The target is the bacterial small ribosomal subunit protein uS5.

Target sequence: MAEPQKETPGTQGQQRPTVRGGREQRERRPRGDRRPREQDEFENEVIDLRRVAKVVKGGKNLSFRATVVIGDKNGRVGIGKGNKREVPVAIQMAIRDAKRNLIRIPLNQGTIPHEVIGKFKASRVLLKPAFPGTGVIAGRTVGAICRMAGIRDILTKARQSTNPLTLAKATMEGLGALKTLEDVAKMRDKKPEEVAA

Starting binder: DYDDEYDEEIEERAFAAVEENFDELQDFIDDPDPSKEAMERLLESLKDLRAQADEELAPEARSDARQMVDFMIEQLEKLMNQ

Modelled complex:
């Protein structure tokens, strides 16, 4: 009698029962995967791909540097870089690196809770909340990060950078510094809805 | 016959063109309803760039340009088939 359920506690794998248990779809079954990787909950986008040289004693060592953003479109986003001799390998390393650098940002109805300036080296990115329907007003690098984070409405302004990696790091630094509306309101002695405007 | 200065300028122009095409590809990836005709023009530009790199670049640079361009073509074709 109890054994049947044991499969559960011993469940060390039971959530496996077959599959059927949960709605299955967790899927083992590929469906002609449109998304290549999957870690299932993360999408990725390559935001920069460059051929780079490192001068060494015997000449140049050439490689590819890939910068990627990953996100679940639900508040988690990360950026990563990879530097390998082959493009596919560099991208794979960048995705792995981005998973180590994930942050979670507080979203307020599709936008961020307050204005912030992200800084990295000489790059500065102003990130401002926006009303629903505004969309993501950003350049390519900042916009990719915002969309992967799940931001639907935001106003941004980037200053002084054409380097995608430093711009991406500045954006991540700004997003990482966001506080919830309640936290910000306590810091400013205001109600959350006043901050979000 | 080509000196080092000549090769470096050709390489710089080639990889700058690769970067410009990458920026355009990213615009399509970010577009929820991209123009199929515009994507076909980018695909043709990428194929032309690959052919130009095959003709103009030294073997190692040619191989590197091919890797970058082929990656972009693969991404664009996936997007066009969705």
């Amino acid at each position: 009698m109890a054994e049947p359920q044991k499969e559960t506690p011993g469940t060390q794998g039971q959530q496996r029962p077959t599959v059927r248990g949960g709605r299955e779809q967790r899927e083992r079954r590929p469906r002609g995967d449109r998304r290549p990787r999957e870690q299932d909950e993360f999408e990725n986008e390559v935001i920069d791909l460059r051929r780079v040289a490192k001068v060494v004693k015997g000449g140049k060592n050439l490689s590819f540097r890939a910068t990627v953003v990953i996100g679940d479109k639900n508040g988690r986003v990360g950026i990563g870089k990879g530097n390998k001799r082959e493009v596919p390998v560099a991208i794979q390393m960048a995705i792995r690196d981005a998973k180590r650098n994930l942050i979670r940002i507080p979203l307020n109805q599709g936008t961020i809770p307050h204005e912030v300036i992200g800084k990295f080296k000489a790059s500065r990115v102003l990130l401002k909340p926006a009303f629903p329907g505004t969309g993501v007003i950003a350049g390519r690098t900042v916009g990719a990060i915002c969309r992967m984070a799940g931001i639907r409405d935001i106003l941004t302004k980037a200053r002084q950078s054409t380097n995608p990696l430093t711009l991406a790091k500045a954006t991540m630094e700004g997003l990482g510094a966001l506080k919830t509306l309640e936290d910000v309101a306590k810091m400013r002695d205001k109600k959350p809805e006043e901050v979000a405007a | 016959d080509y000196d080092d200065e000549y090769d470096e300028e050709i390489e710089e122009r080639a990889f700058a063109a690769v970067e410009e095409n990458f920026d355009e590809l990213q615009d399509f990836i970010d577009d929820p309803d991209p123009s199929k005709e515009a994507m076909e023009r980018l695909l043709e530009s990428l194929k032309d760039l690959r052919a130009q790199a095959d003709e103009e670049l030294a073997p190692e640079a040619r191989s590197d340009a091919r890797q970058m361009v082929d990656f972009m073509i693969e991404q664009l074709e996936k997007l066009m088939n969705q």

All structures and effects here come from computer prediction, and none has been confirmed by experiment.

Q: What does E11R+E19Q do to the starting binder, our first reference? On the binder's first helix, E11 forms a salt bridge with target R51, and E19 with target R50.

A: The predicted effect is strongly negative, and the candidate has no reliable placement on the target. Both swaps remove an acid facing an arginine, and E11R adds a like charge, so lost attraction and new repulsion are plausible causes.

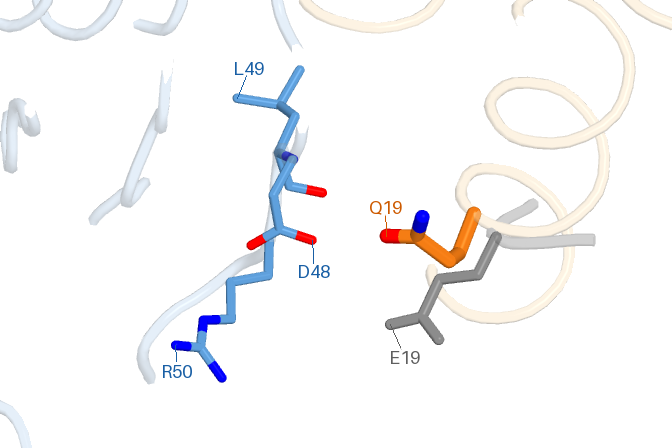
E19Q beside target D48, L49 and R50, with the old side chain gray, the new one orange and target residues blue. Dashes in these pictures mark polar contacts in a single prediction; the text follows the consensus of the predictions, so the two can differ.

Q: How does N21H+D23E fare? Binder N21 has no steady contact, while D23 lies against target R140 and forms a salt bridge with it.

A: It ranks higher and becomes the reference. H21 has no steady contact either. E23 still rests on R140, with a backbone hydrogen bond in place of the salt bridge, and binder Q26 gains a hydrogen bond to the backbone of target I47. The longer acid may let the helix settle better, though neither swap is tested alone.

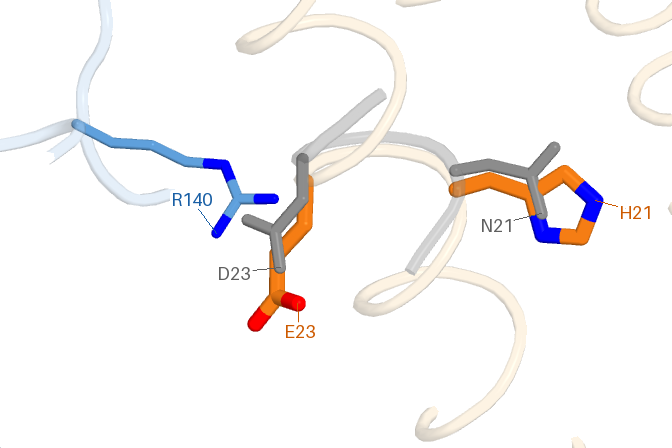
D23E and N21H, with target R140.

Q: What about E11G+E19D+E60A? Binder E11 and E19 pair with target R51 and R50, and E60, on the third helix, touches target L62 and pairs with R85.

A: This is a far poorer predicted binder, with no dependable pose. Glycine and alanine cannot form salt bridges, aspartate has less reach, and glycine can weaken a helix. Any of these could contribute.

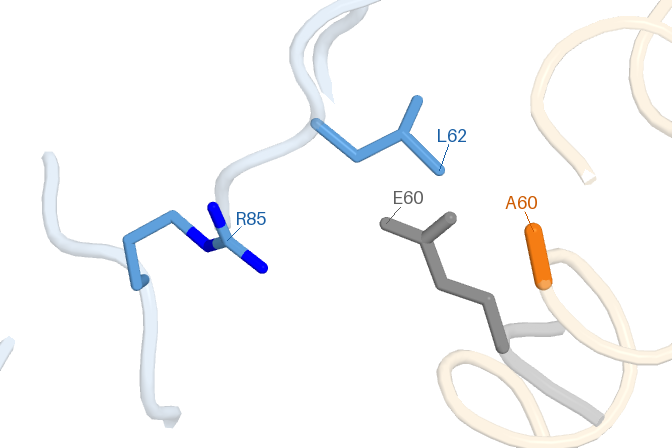
E60A, with target L62 and R85.

Q: What happens with F15D, where the binder's phenylalanine lies against target R51?

A: The candidate ranks much lower, and its position becomes uncertain. An acid might seem a natural partner for arginine, but this spot probably needs the broad ring, which can cover the arginine's flat tip and hydrocarbon stem.

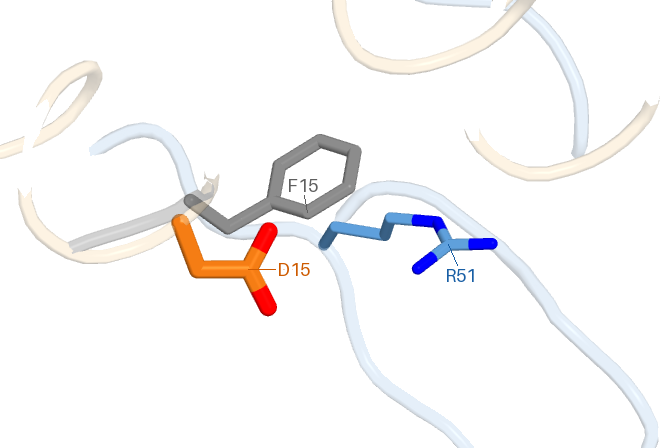
F15D laid onto the earlier design's pose, with target R51.

Q: How does E8K+M68K compare? Binder E8 forms a salt bridge with target K60, and M68, on the third helix, nestles against target L49, R50 and F64.

A: The predicted effect is sharply negative, leaving no trustworthy pose. K68 would bring a charge into a largely greasy patch flanked by arginines, and K8 would face another lysine. Their shares cannot be separated.

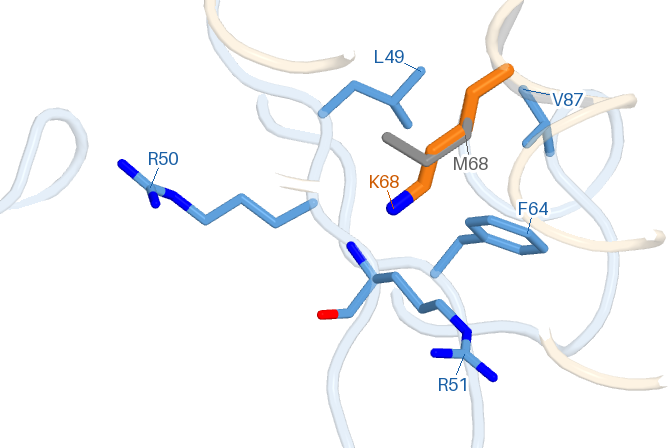
M68K laid onto the earlier design's pose, with target L49, R50, R51, F64 and V87.

Q: And D64P+Q67D+M68A? Binder D64 touches target F64 and R51, pairing with the latter. Q67 touches target F64 and V87 and hydrogen-bonds to the V87 backbone, while M68 covers target L49, R50 and F64.

A: It ranks far below the reference, without a reliable pose. Proline probably disturbs the third helix, and the two shorter side chains would leave the hydrophobic patch poorly covered.

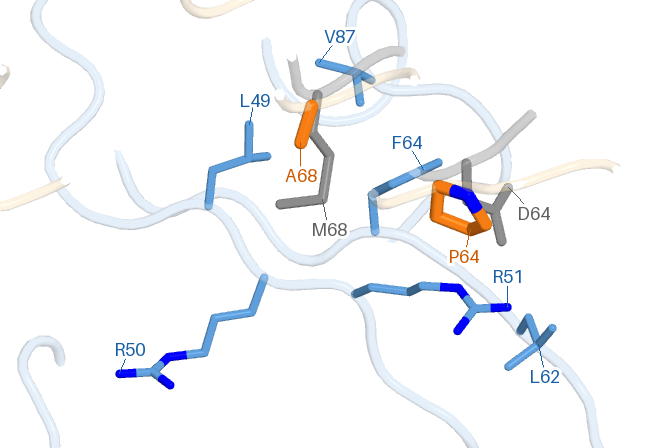
M68A and D64P laid onto the earlier design's pose, with target L49, R50, R51, L62, F64 and V87.

Q: What comes of E23D+M68V? Binder E23 rests on target R140 with a backbone hydrogen bond, and M68 sits against target L49, R50 and F64.

A: The candidate is a much poorer predicted binder and cannot be placed with confidence. The starting design docked with D23, so suspicion falls mainly on V68. Valine is hydrophobic, but it is short and branched, and probably lacks methionine's reach.

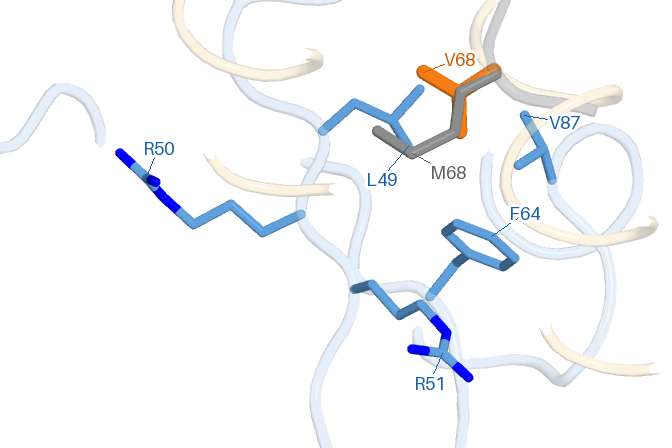
M68V, with target L49, R50, R51, F64 and V87.

Q: Where does E11R+E19D+Q26L land? Binder E11 and E19 pair with target R51 and R50, while Q26 touches target R140 and hydrogen-bonds to the I47 backbone.

A: Far lower, with no settled pose. Leucine's side chain cannot make that hydrogen bond, but the changes opposite the two arginines could be enough to explain the drop.

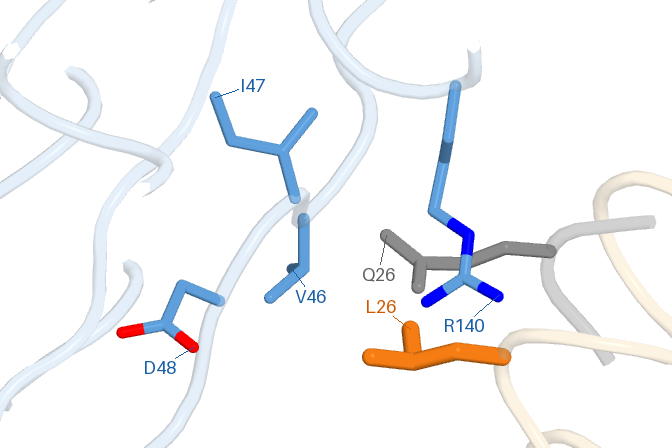
Q26L, with target V46, I47, D48 and R140.

Q: What is the effect of I29R+Q75E? Binder I29 only grazes target E45 and R147, and Q75 has no steady contact.

A: The ranking is essentially unchanged, so the reference stays. R29 lies against target E45 and forms a salt bridge, while E75 makes no lasting contact. Binder Q26 shifts its hydrogen bond from the target's I47 backbone to that of V46, and binder D30 and E60 stop packing against target R147 and L62, respectively. These losses may offset the new bridge.

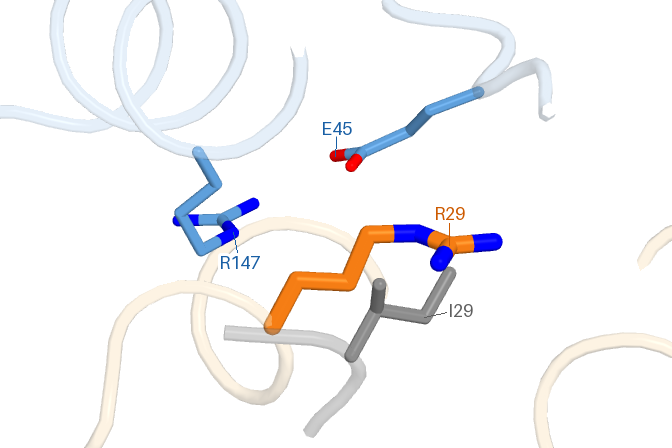
I29R, with target E45 and R147.

Q: How does Q26R do? The binder's glutamine touches target R140 and hydrogen-bonds to the backbone of target I47.

A: The predicted effect is positive, and this is the new reference. R26 forms a salt bridge with target E45, lies against I47 and R140, and hydrogen-bonds to both their backbones, although binder E60 slips off target L62. Arginine's length and several donor groups seem well suited to a site offering an acid and backbone oxygens.

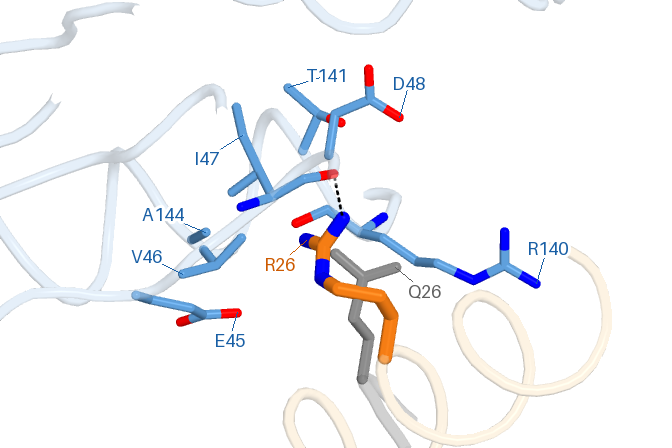
Q26R, with target E45, V46, I47, D48, R140, T141 and A144.

Q: What about E8D+F15N? Binder E8 has no steady contact in this reference, and F15 covers target R51.

A: This candidate ranks much lower and has no dependable pose. F15N is the likelier cause, as it echoes F15D: a small polar side chain, charged or neutral, appears unable to replace the ring.

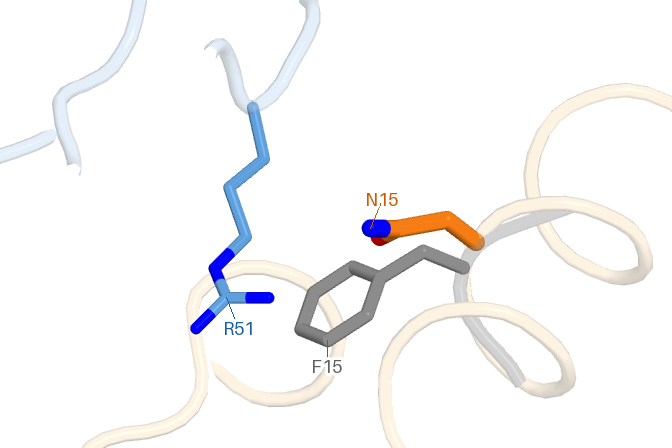
F15N laid onto the earlier design's pose, with target R51.

Q: What does D30N do, given that the binder's aspartate forms a salt bridge with target R147?

A: It gives a better predicted binder, which takes over as the reference. N30 hydrogen-bonds to R147 and also rests against target R140. A neutral amide may fit better because it keeps a polar link without placing negative charge near target E45.

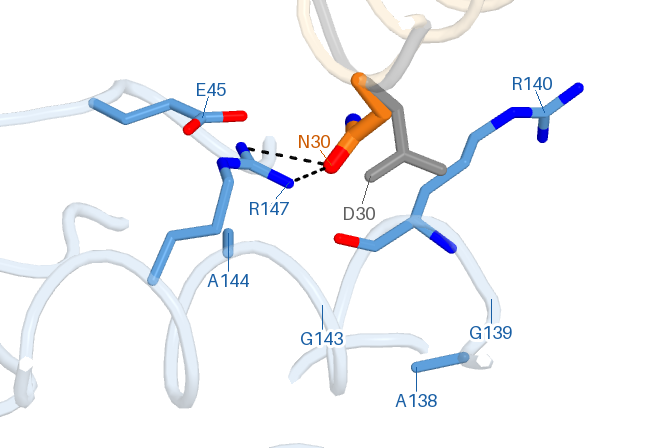
D30N, with target E45, A138, G139, R140, G143, A144 and R147.

Q: How does E37A+E60Q compare? Binder E37, on the second helix, has no steady contact, and E60 pairs with target R85.

A: The two designs rank about level, and the reference is kept. A37 makes no lasting contact, and Q60 loses the salt bridge and just brushes target L62. That bridge seems to contribute little.

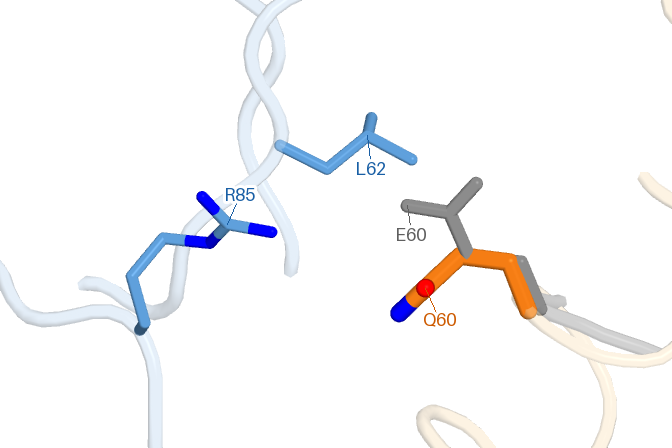
E60Q, with target L62 and R85.

Q: What happens with F28L+I29Q+E60Q? Binder F28 has no steady contact, I29 lies against target E45, and E60 pairs with target R85.

A: The candidate ranks higher and becomes the reference. L28 has no steady contact, Q29 only skims target E45 and R147, and Q60 skims R85. Binder N30 gains a hydrogen bond to the target's A138 backbone, while R26 loses its bond to the I47 backbone and sits near the like charge of target R147. These contacts do not clearly explain the gain, and no single swap can be credited.

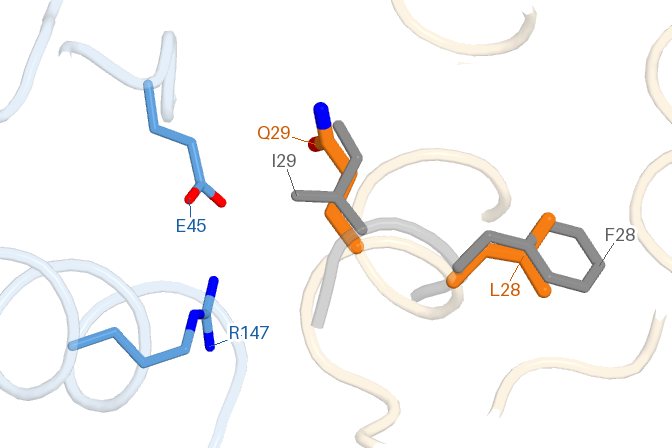
I29Q and F28L, with target E45 and R147.

Q: What is the effect of E11K, where the binder's glutamate forms a salt bridge with target R51?

A: The predicted effect is negative, so the reference stands. K11 hardly reaches R51, and binder M68 loses contact with target R50. Reversing the charge probably costs the attraction to R51, consistent with the earlier candidates that also removed this acid.

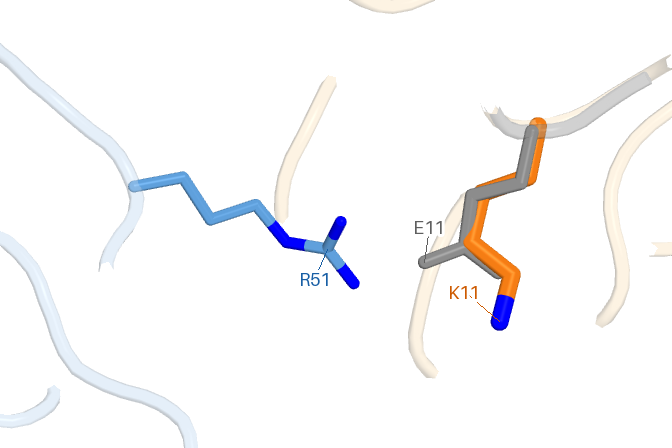
E11K, with target R51.

The best design overall carries N21H+D23E+Q26R+F28L+I29Q+D30N+E60Q. It is a far better predicted binder than the start, with a confidently modelled interface.

Final binder: DYDDEYDEEIEERAFAAVEEHFEELRDLQNDPDPSKEAMERLLESLKDLRAQADEELAPQARSDARQMVDFMIEQLEKLMNQ

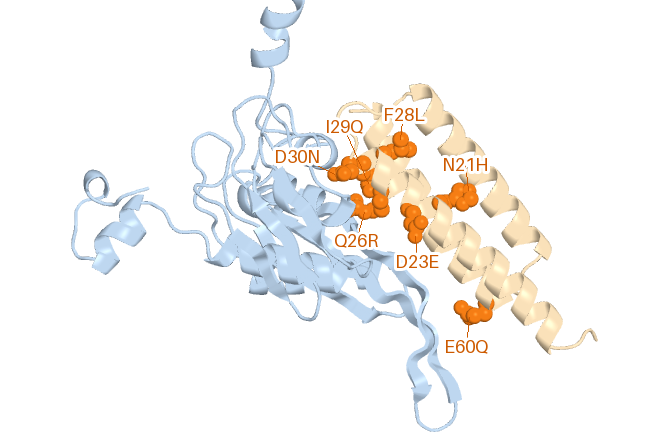
The final complex, with the target pale blue, the binder pale orange and side chains that differ from the start as orange spheres.

The predictions favor a binder that meets target R50 and R51 with glutamates at positions 19 and 11 and an aromatic ring at 15. The evidence is most direct for 11 and 15, since 19 changes only alongside other swaps. On the third helix, they favor keeping D64, Q67 and the long, flexible M68 around target F64. Binder F22, on target V46 to D48, and F71, on target V46, L49, V87 and I91, add hydrophobic contact, though neither is varied.

Around target E45, R140 and R147, the predictions favor arginine at binder position 26 and a neutral amide at 30, with E23 and D27 attending R140. Salt bridges from positions 29 and 60 appear optional. They argue against positive charge at 11 and small polar residues at 15 and, less directly, against short or charged residues at 68 and proline in the third helix.